# Reading a minibinder's interface with a DUF6036 protein

The starting design is a 74-residue helical minibinder that lays its first two helices against a bacterial DUF6036 domain-containing protein.

Starting design: DDDDDDERNARILSAMEQFHELRDRYPDQMSNFTSATAFWLLVQFDDDDDEDDEEIFEELEELLEELEERFRQQ

Target: MDRSEMIQYLTALSEILAARGIKGELYLVGGAAMALAYDARRSTRDIDAVFAPKDEVYRAAREVAAQFDLPDAWLNDAVKGFLAGPDPEATSVLDLAGLRVLAASPRYMLAMKLLAARREDEADIRFLLRHLQIRDVDEALQAVLDVYPEAQILPRTRYIVEEILLAPGGTG

In silico complex, binder last:
Amino acid sequence: MDRSEMIQYLTALSEILAARGIKGELYLVGGAAMALAYDARRSTRDIDAVFAPKDEVYRAAREVAAQFDLPDAWLNDAVKGFLAGPDPEATSVLDLAGLRVLAASPRYMLAMKLLAARREDEADIRFLLRHLQIRDVDEALQAVLDVYPEAQILPRTRYIVEEILLAPGGTG
Amino acid sequence: DDDDDDERNARILSAMEQFHELRDRYPDQMSNFTSATAFWLLVQFDDDDDEDDEEIFEELEELLEELEERFRQQ
């Protein structure tokens, strides 16, 4: 789904919640946050988020899925287990009648992606480092330490940061 | 069991309503840190199935009540 599709589906979600007298809050991460808040992706497969009230949002999301012929997991909170605390620098993306939508701050999203240390995230990590103007390996690792305990940080996190920042043309 | 789920859902819906009402009524006084903290507690309570739920919800209720009182006095 592209940016306009994501907005269309989140708007439909908001309409359903508002009709029920509910206003939800939704915190985007992953590809949806990169696309909607930072224009750093053209599309994503699904919307990874944390949201409340969980049961009401999921129930409305199933109605949106039926309306637009979407997969059941088009909106999901599987990422919730990787979040370690509040994000006061989250960016407002949409504020609709039934739904307020925020995106993870660039520094928090960098921390999540570096902790996961996945090959598929390298392009996002490069974008986030450039966006934050982080050129120092220790500064990048500090973003992770600001969110996660040092004991959770794997050696491969440092290797990924070093590969990106110390390679020719890796800084911007 | 069903009665417990209904009561818990009503509590989360009430807390969500209060959260958004405070933000709408007092937009200049609701800091980003406070808003993020309240949302985090809402998510933790809503994530549920744990005997710690009541402690998390009491913290959330106390935060929301304190904010309303503080903001109203200004």

Helix 1 covers target Ile22 to Glu25 and Pro53. Helix 2 sets Phe39 against the target's strands and Ala36 and Trp40 along its Leu83 to Pro88 loop. All structures here are modeled, and each verdict on binding is a prediction drawn from them, not a measurement.

Each candidate is built on and compared with the reference, the best design so far.

## I12N, F39M, D47E

Q: What follows from combining I12N, F39M and D47E?

A: Predicted affinity falls sharply, and no reliable pose emerges. In the reference, Ile12 rests on target Pro53, Phe39 on target Glu25, Tyr27, Val50 and Phe51, and Asp47 pairs with target Lys80. Losing the aromatic ring is a plausible cause, though not an isolated one.

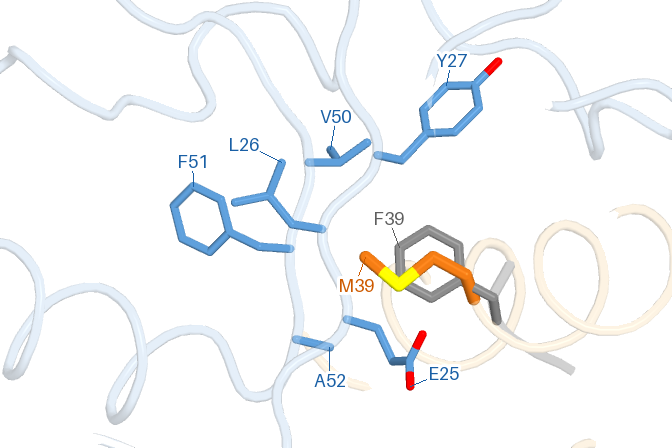
F39M near target Tyr27, Val50 and Phe51, with the old side chain gray, the new one orange and target residues blue. Each close-up shows one of several predicted models, with close polar atoms joined by dashes; only those that persist from model to model count as bonds in the text.

## M16A, F19M, R23L

Q: How does helix 1 take M16A, F19M and R23L?

A: The candidate ranks worse. Met16 spans target Gly24, Ala52 and Pro53, whereas alanine reaches only the proline. Met19 still meets target Glu25, but Leu23 gives up the salt bridge to it. Either loss could matter.

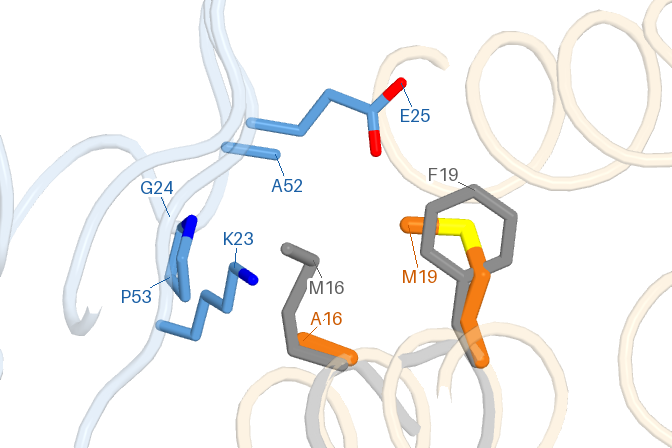
M16A and F19M beside target Glu25, Ala52 and Pro53.

## A36V, D47E

Q: What do the small enlargements A36V and D47E do?

A: They are predicted to diminish binding. Binder position 36 shifts from target Asp87 and Pro88 to Pro86 and Asp87, while Glu47 keeps the salt bridge to target Lys80. Branched valine may fit the target loop less comfortably than alanine.

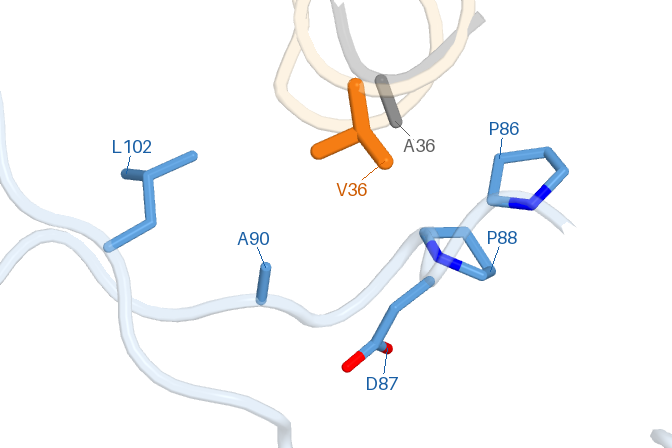
A36V against target Pro86, Asp87 and Pro88.

## L13M, A36L, D47A

Q: Where do L13M, A36L and D47A leave the design?

A: It ranks far worse and cannot be placed with confidence. Ala47 has no charge to offer target Lys80, Leu36 may crowd the target loop, and Met13 replaces a leucine seated on target Ile22 and Pro53.

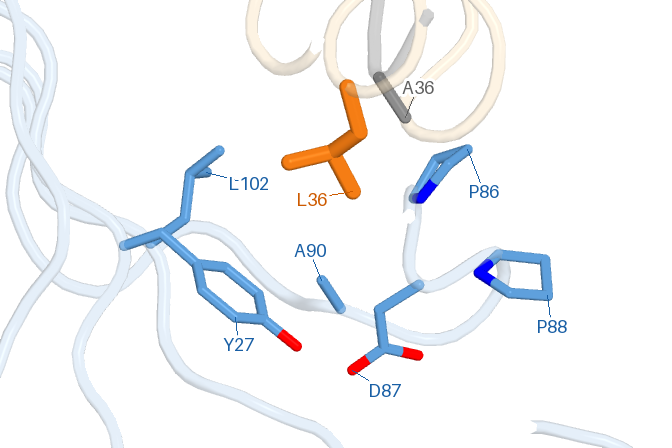
A36L near target Tyr27, Pro86 and Pro88.

## N9D, H20F

Q: Do N9D and H20F suit helix 1?

A: Predicted affinity falls. Asp9 trades a hydrogen bond with target Glu56 for likely repulsion from target Asp55. Phe20 adds packing on target Gly24 and Arg100 but loses histidine's hydrogen bond to the target's Lys23 backbone.

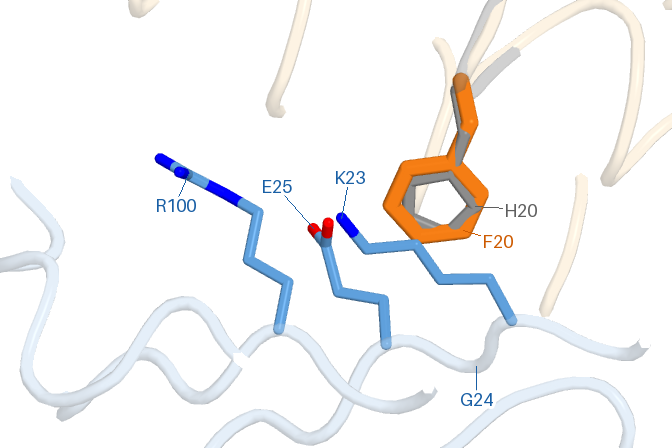
H20F beside target Lys23, Gly24, Glu25 and Arg100.

## L13E, A36V, F39Q, L42S

Q: What is the effect of L13E, A36V, F39Q and L42S?

A: They are predicted to diminish binding greatly, leaving no trustworthy pose. Binder positions 13 and 39 turn polar where they faced target Ile22, Pro53, Val50 and Phe51, probably sacrificing hydrophobic packing.

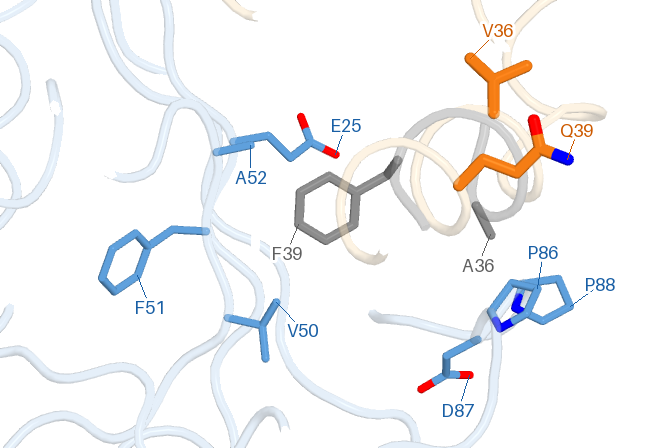
F39Q and A36V, laid onto the reference pose, near target Val50, Phe51 and Pro88.

## I12K, L13W, L42M

Q: How does a candidate with I12K, L13W and L42M fare?

A: It ranks far worse, and its placement is uncertain. The reference's Ile12 and Leu13 both lean on target Pro53, which may be a poor partner for a charge and a bulky ring together. Binder Leu42 only grazes target Ala52.

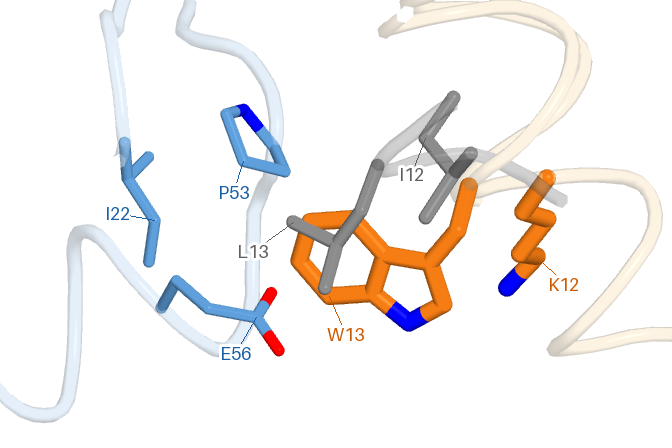
L13W and I12K around target Ile22, Pro53 and Glu56.

## L13Y, M16W, N32L, D47Y

Q: What comes of L13Y, M16W, N32L and D47Y?

A: Predicted affinity falls steeply. The new aromatics form hydrogen bonds, including to target Glu56, Lys23 and Asp77, while Leu32 stays marginal. However, the salt bridge to target Lys80 disappears, and binder Phe19, Val43 and Asp46 lose packing. The added bulk may unsettle the wider fit.

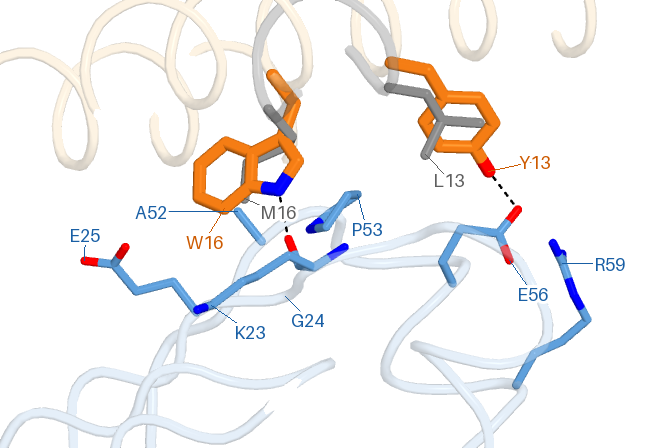
M16W and L13Y near target Lys23, Pro53 and Glu56.

## D5R, N9K, H20W

Q: What happens with D5R, N9K and H20W in helix 1?

A: Predicted affinity rises, making this the reference. Trp20 gives up histidine's hydrogen bond but stretches from target Lys23 and Gly24 across Ala97 to Arg100. Lys9 leaves target Glu56 for Asp55, and Arg5 has no stable partner. Both the broad ring and positive charge near an acidic patch may contribute.

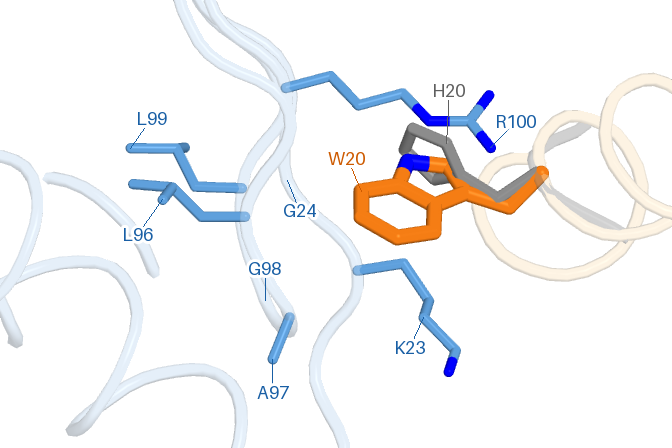
H20W among target Lys23, Gly24 and Leu96 to Arg100.

## L13V, Q18R, N32P, F33E

Q: How do L13V, Q18R, N32P and F33E compare with the reference?

A: The candidate ranks better, and all four mutations carry forward. Val13 still covers target Ile22 and Pro53, while binder Met16 and Glu17 gain contact with target Lys23. Pro32 now rests on target Pro88, as does Glu33, and Arg18 makes no lasting contact. The smaller valine may let helix 1 settle closer.

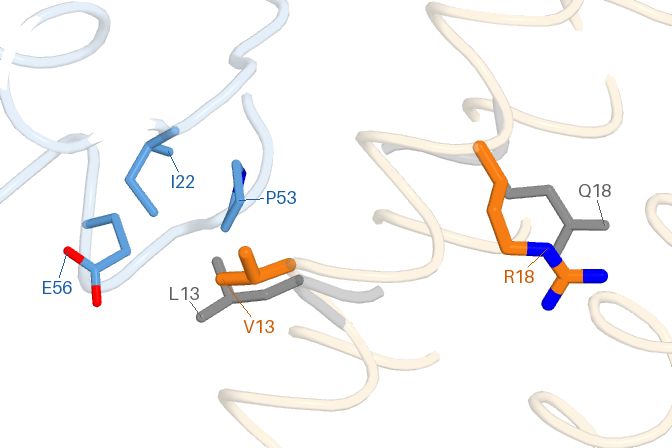
L13V and Q18R with target Ile22, Pro53 and Glu56.

## R5Q, K9M, P32A, E33W

Q: What results from R5Q, K9M, P32A and E33W?

A: The set is predicted to diminish binding strongly. Met9 touches target Asp55 and Glu56 but cannot keep the salt bridge that the reference's Lys9 makes with Asp55. Ala32 and Trp33 still meet target Pro88, so lost positive charge is a likely suspect.

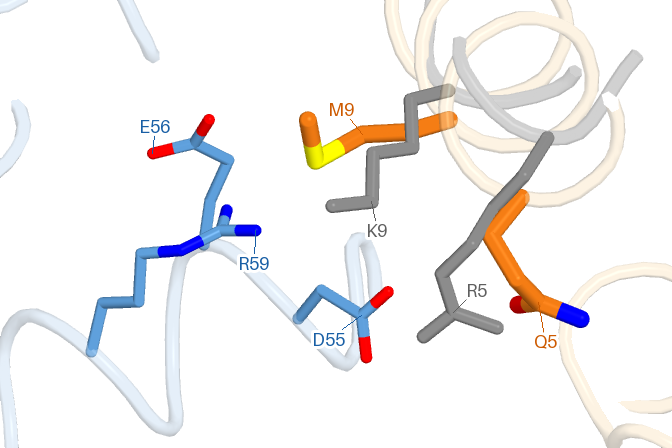
K9M and R5Q near target Asp55, Glu56 and Arg59.

## R5K, A36F, F39V, D46N

Q: How does the design respond to R5K, A36F, F39V and D46N?

A: It ranks far worse, with no dependable pose. Phe36 may be too large for alanine's place against target Pro86 to Pro88, and Val39 too short to span target Glu25, Tyr27 and Val50. Asn46 also removes a charge beside target Lys54.

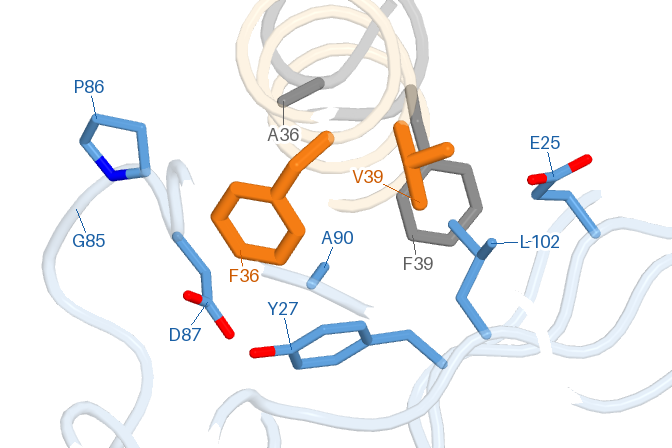
A36F and F39V near target Glu25, Tyr27 and Pro86.

## V13T, F19Y, A36I

Q: Which way do V13T, F19Y and A36I move the prediction?

A: Predicted affinity falls. Tyr19 gains a hydrogen bond to target Glu25, but Thr13 leaves target Pro53 and only brushes Ile22. Ile36 loses target Pro86 and binder Trp40 loses target Ala84, again suggesting crowding along that loop.

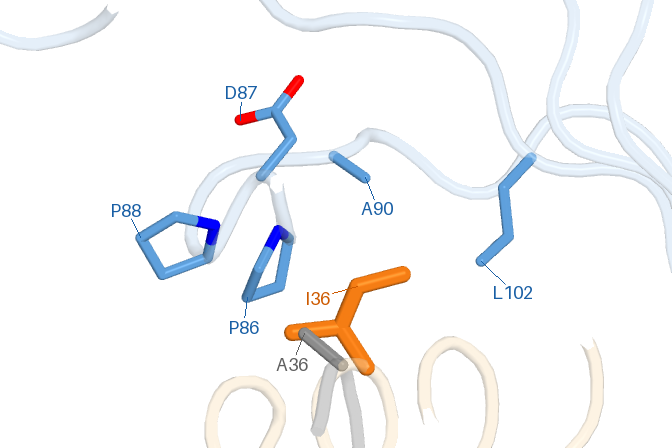
A36I beside target Pro86, Asp87 and Pro88.

## L42A, D50N, E62G

Q: What do L42A in helix 2, D50N in the following loop and E62G in helix 3 bring?

A: They are predicted to boost binding and join the reference. Ala42, like leucine, merely skims target Ala52, and the other two lack steady contacts. Binder Asp48 gains a salt bridge, and Asp46 a backbone hydrogen bond, to target Lys54, so the benefit may be indirect.

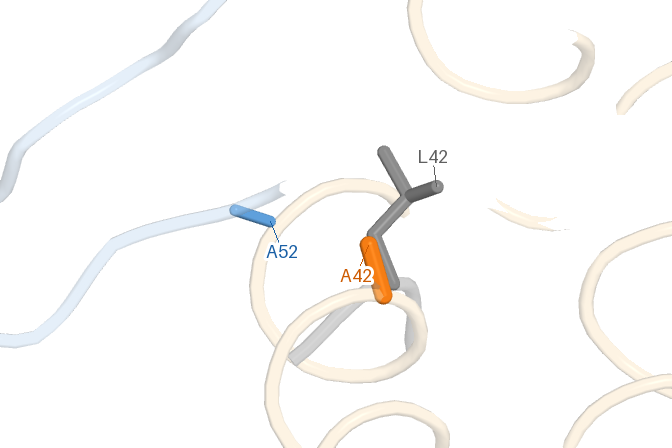
L42A next to target Ala52.

## E17Q, D53K

Q: What happens when E17Q and D53K replace two acidic residues?

A: The candidate ranks better and becomes the reference. Gln17 lies on target Lys23 as glutamate did, and binder Lys53 has no regular partner. The contacts do not explain the gain, and some lapse, including Lys9's salt bridge to target Asp55.

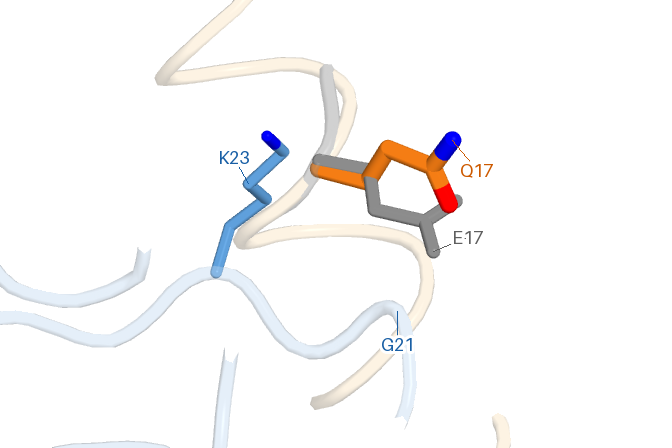
E17Q near target Gly21 and Lys23.

## R5F, M16G, D47W, D49E

Q: How do R5F, M16G, D47W and D49E play out?

A: Predicted affinity falls a long way. Gly16 abandons target Glu25, Ala52 and Pro53 and may loosen helix 1, where Ile12 and Trp20 also lose contacts. Phe5 and Trp47 forfeit the reference's salt bridges to target Asp55 and Lys80, although binder Lys9 regains its own.

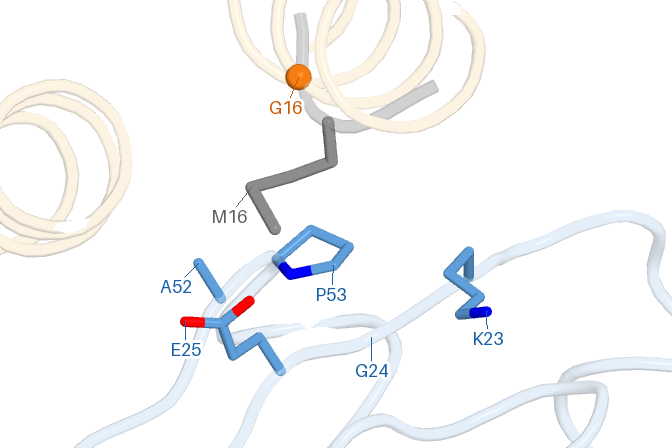
M16G opposite target Glu25, Ala52 and Pro53.

## D49E, E69R, R72A

Q: What is predicted for D49E, E69R and R72A?

A: Predicted affinity is essentially unchanged, so the reference stays. These loop and helix 3 positions have no persistent target contact before or after.

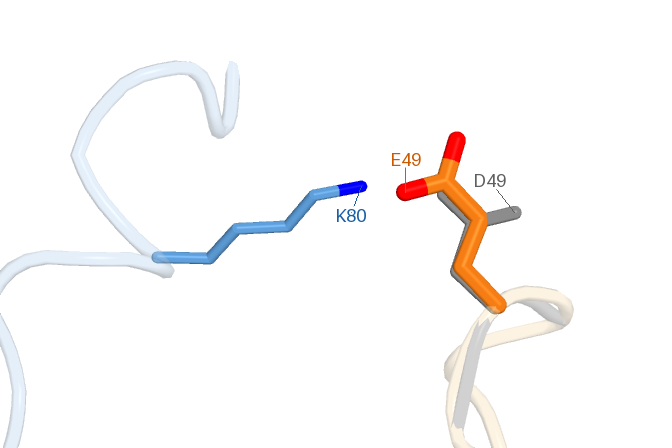
D49E with target Lys80.

## The resulting design

The best design is the candidate that adds E17Q and D53K. It also carries D5R, N9K, L13V, Q18R, H20W, N32P, F33E, L42A, D50N and E62G, and ranks far better than the start, with a confidently predicted interface.

Final design: DDDDRDERKARIVSAMQRFWELRDRYPDQMSPETSATAFWLAVQFDDDDNEDKEEIFEELEGLLEELEERFRQQ

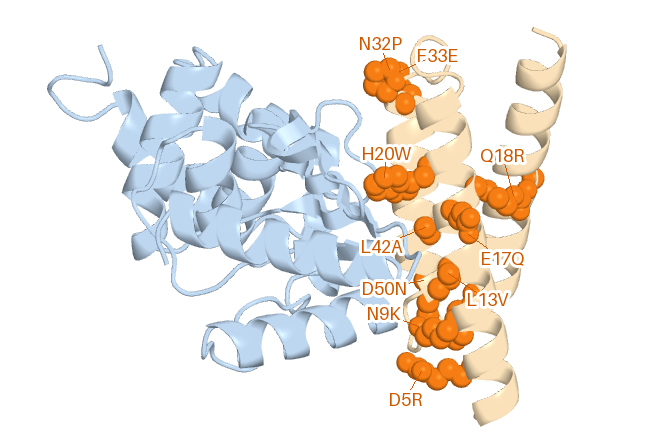
The final complex, with the target pale blue, the binder pale orange and side chains that differ from the start as orange spheres.

## What this target wants

Because mutations come in groups, each single-position preference is an inference. On helix 1, the predictions favor compact hydrophobics at 12 and 13 and methionine at 16 around target Pro53, with tryptophan at 20 reaching target Ala97 to Arg100. They also favor positive residues at 5 and 9 near target Asp55, and arginine at 23 for target Glu25.

On helix 2 and the following loop, they favor Pro32, a small Ala36 and Trp40 along the target's Leu83 to Pro88 loop, Phe39 on its strands, and Asp46 and Asp47 facing target Lys54 and Lys80.

They disfavor candidates that enlarge binder position 36, replace Met16, Phe39 or Asp47, make 12 or 13 polar, put an aromatic ring at 13, or place an acid at 9.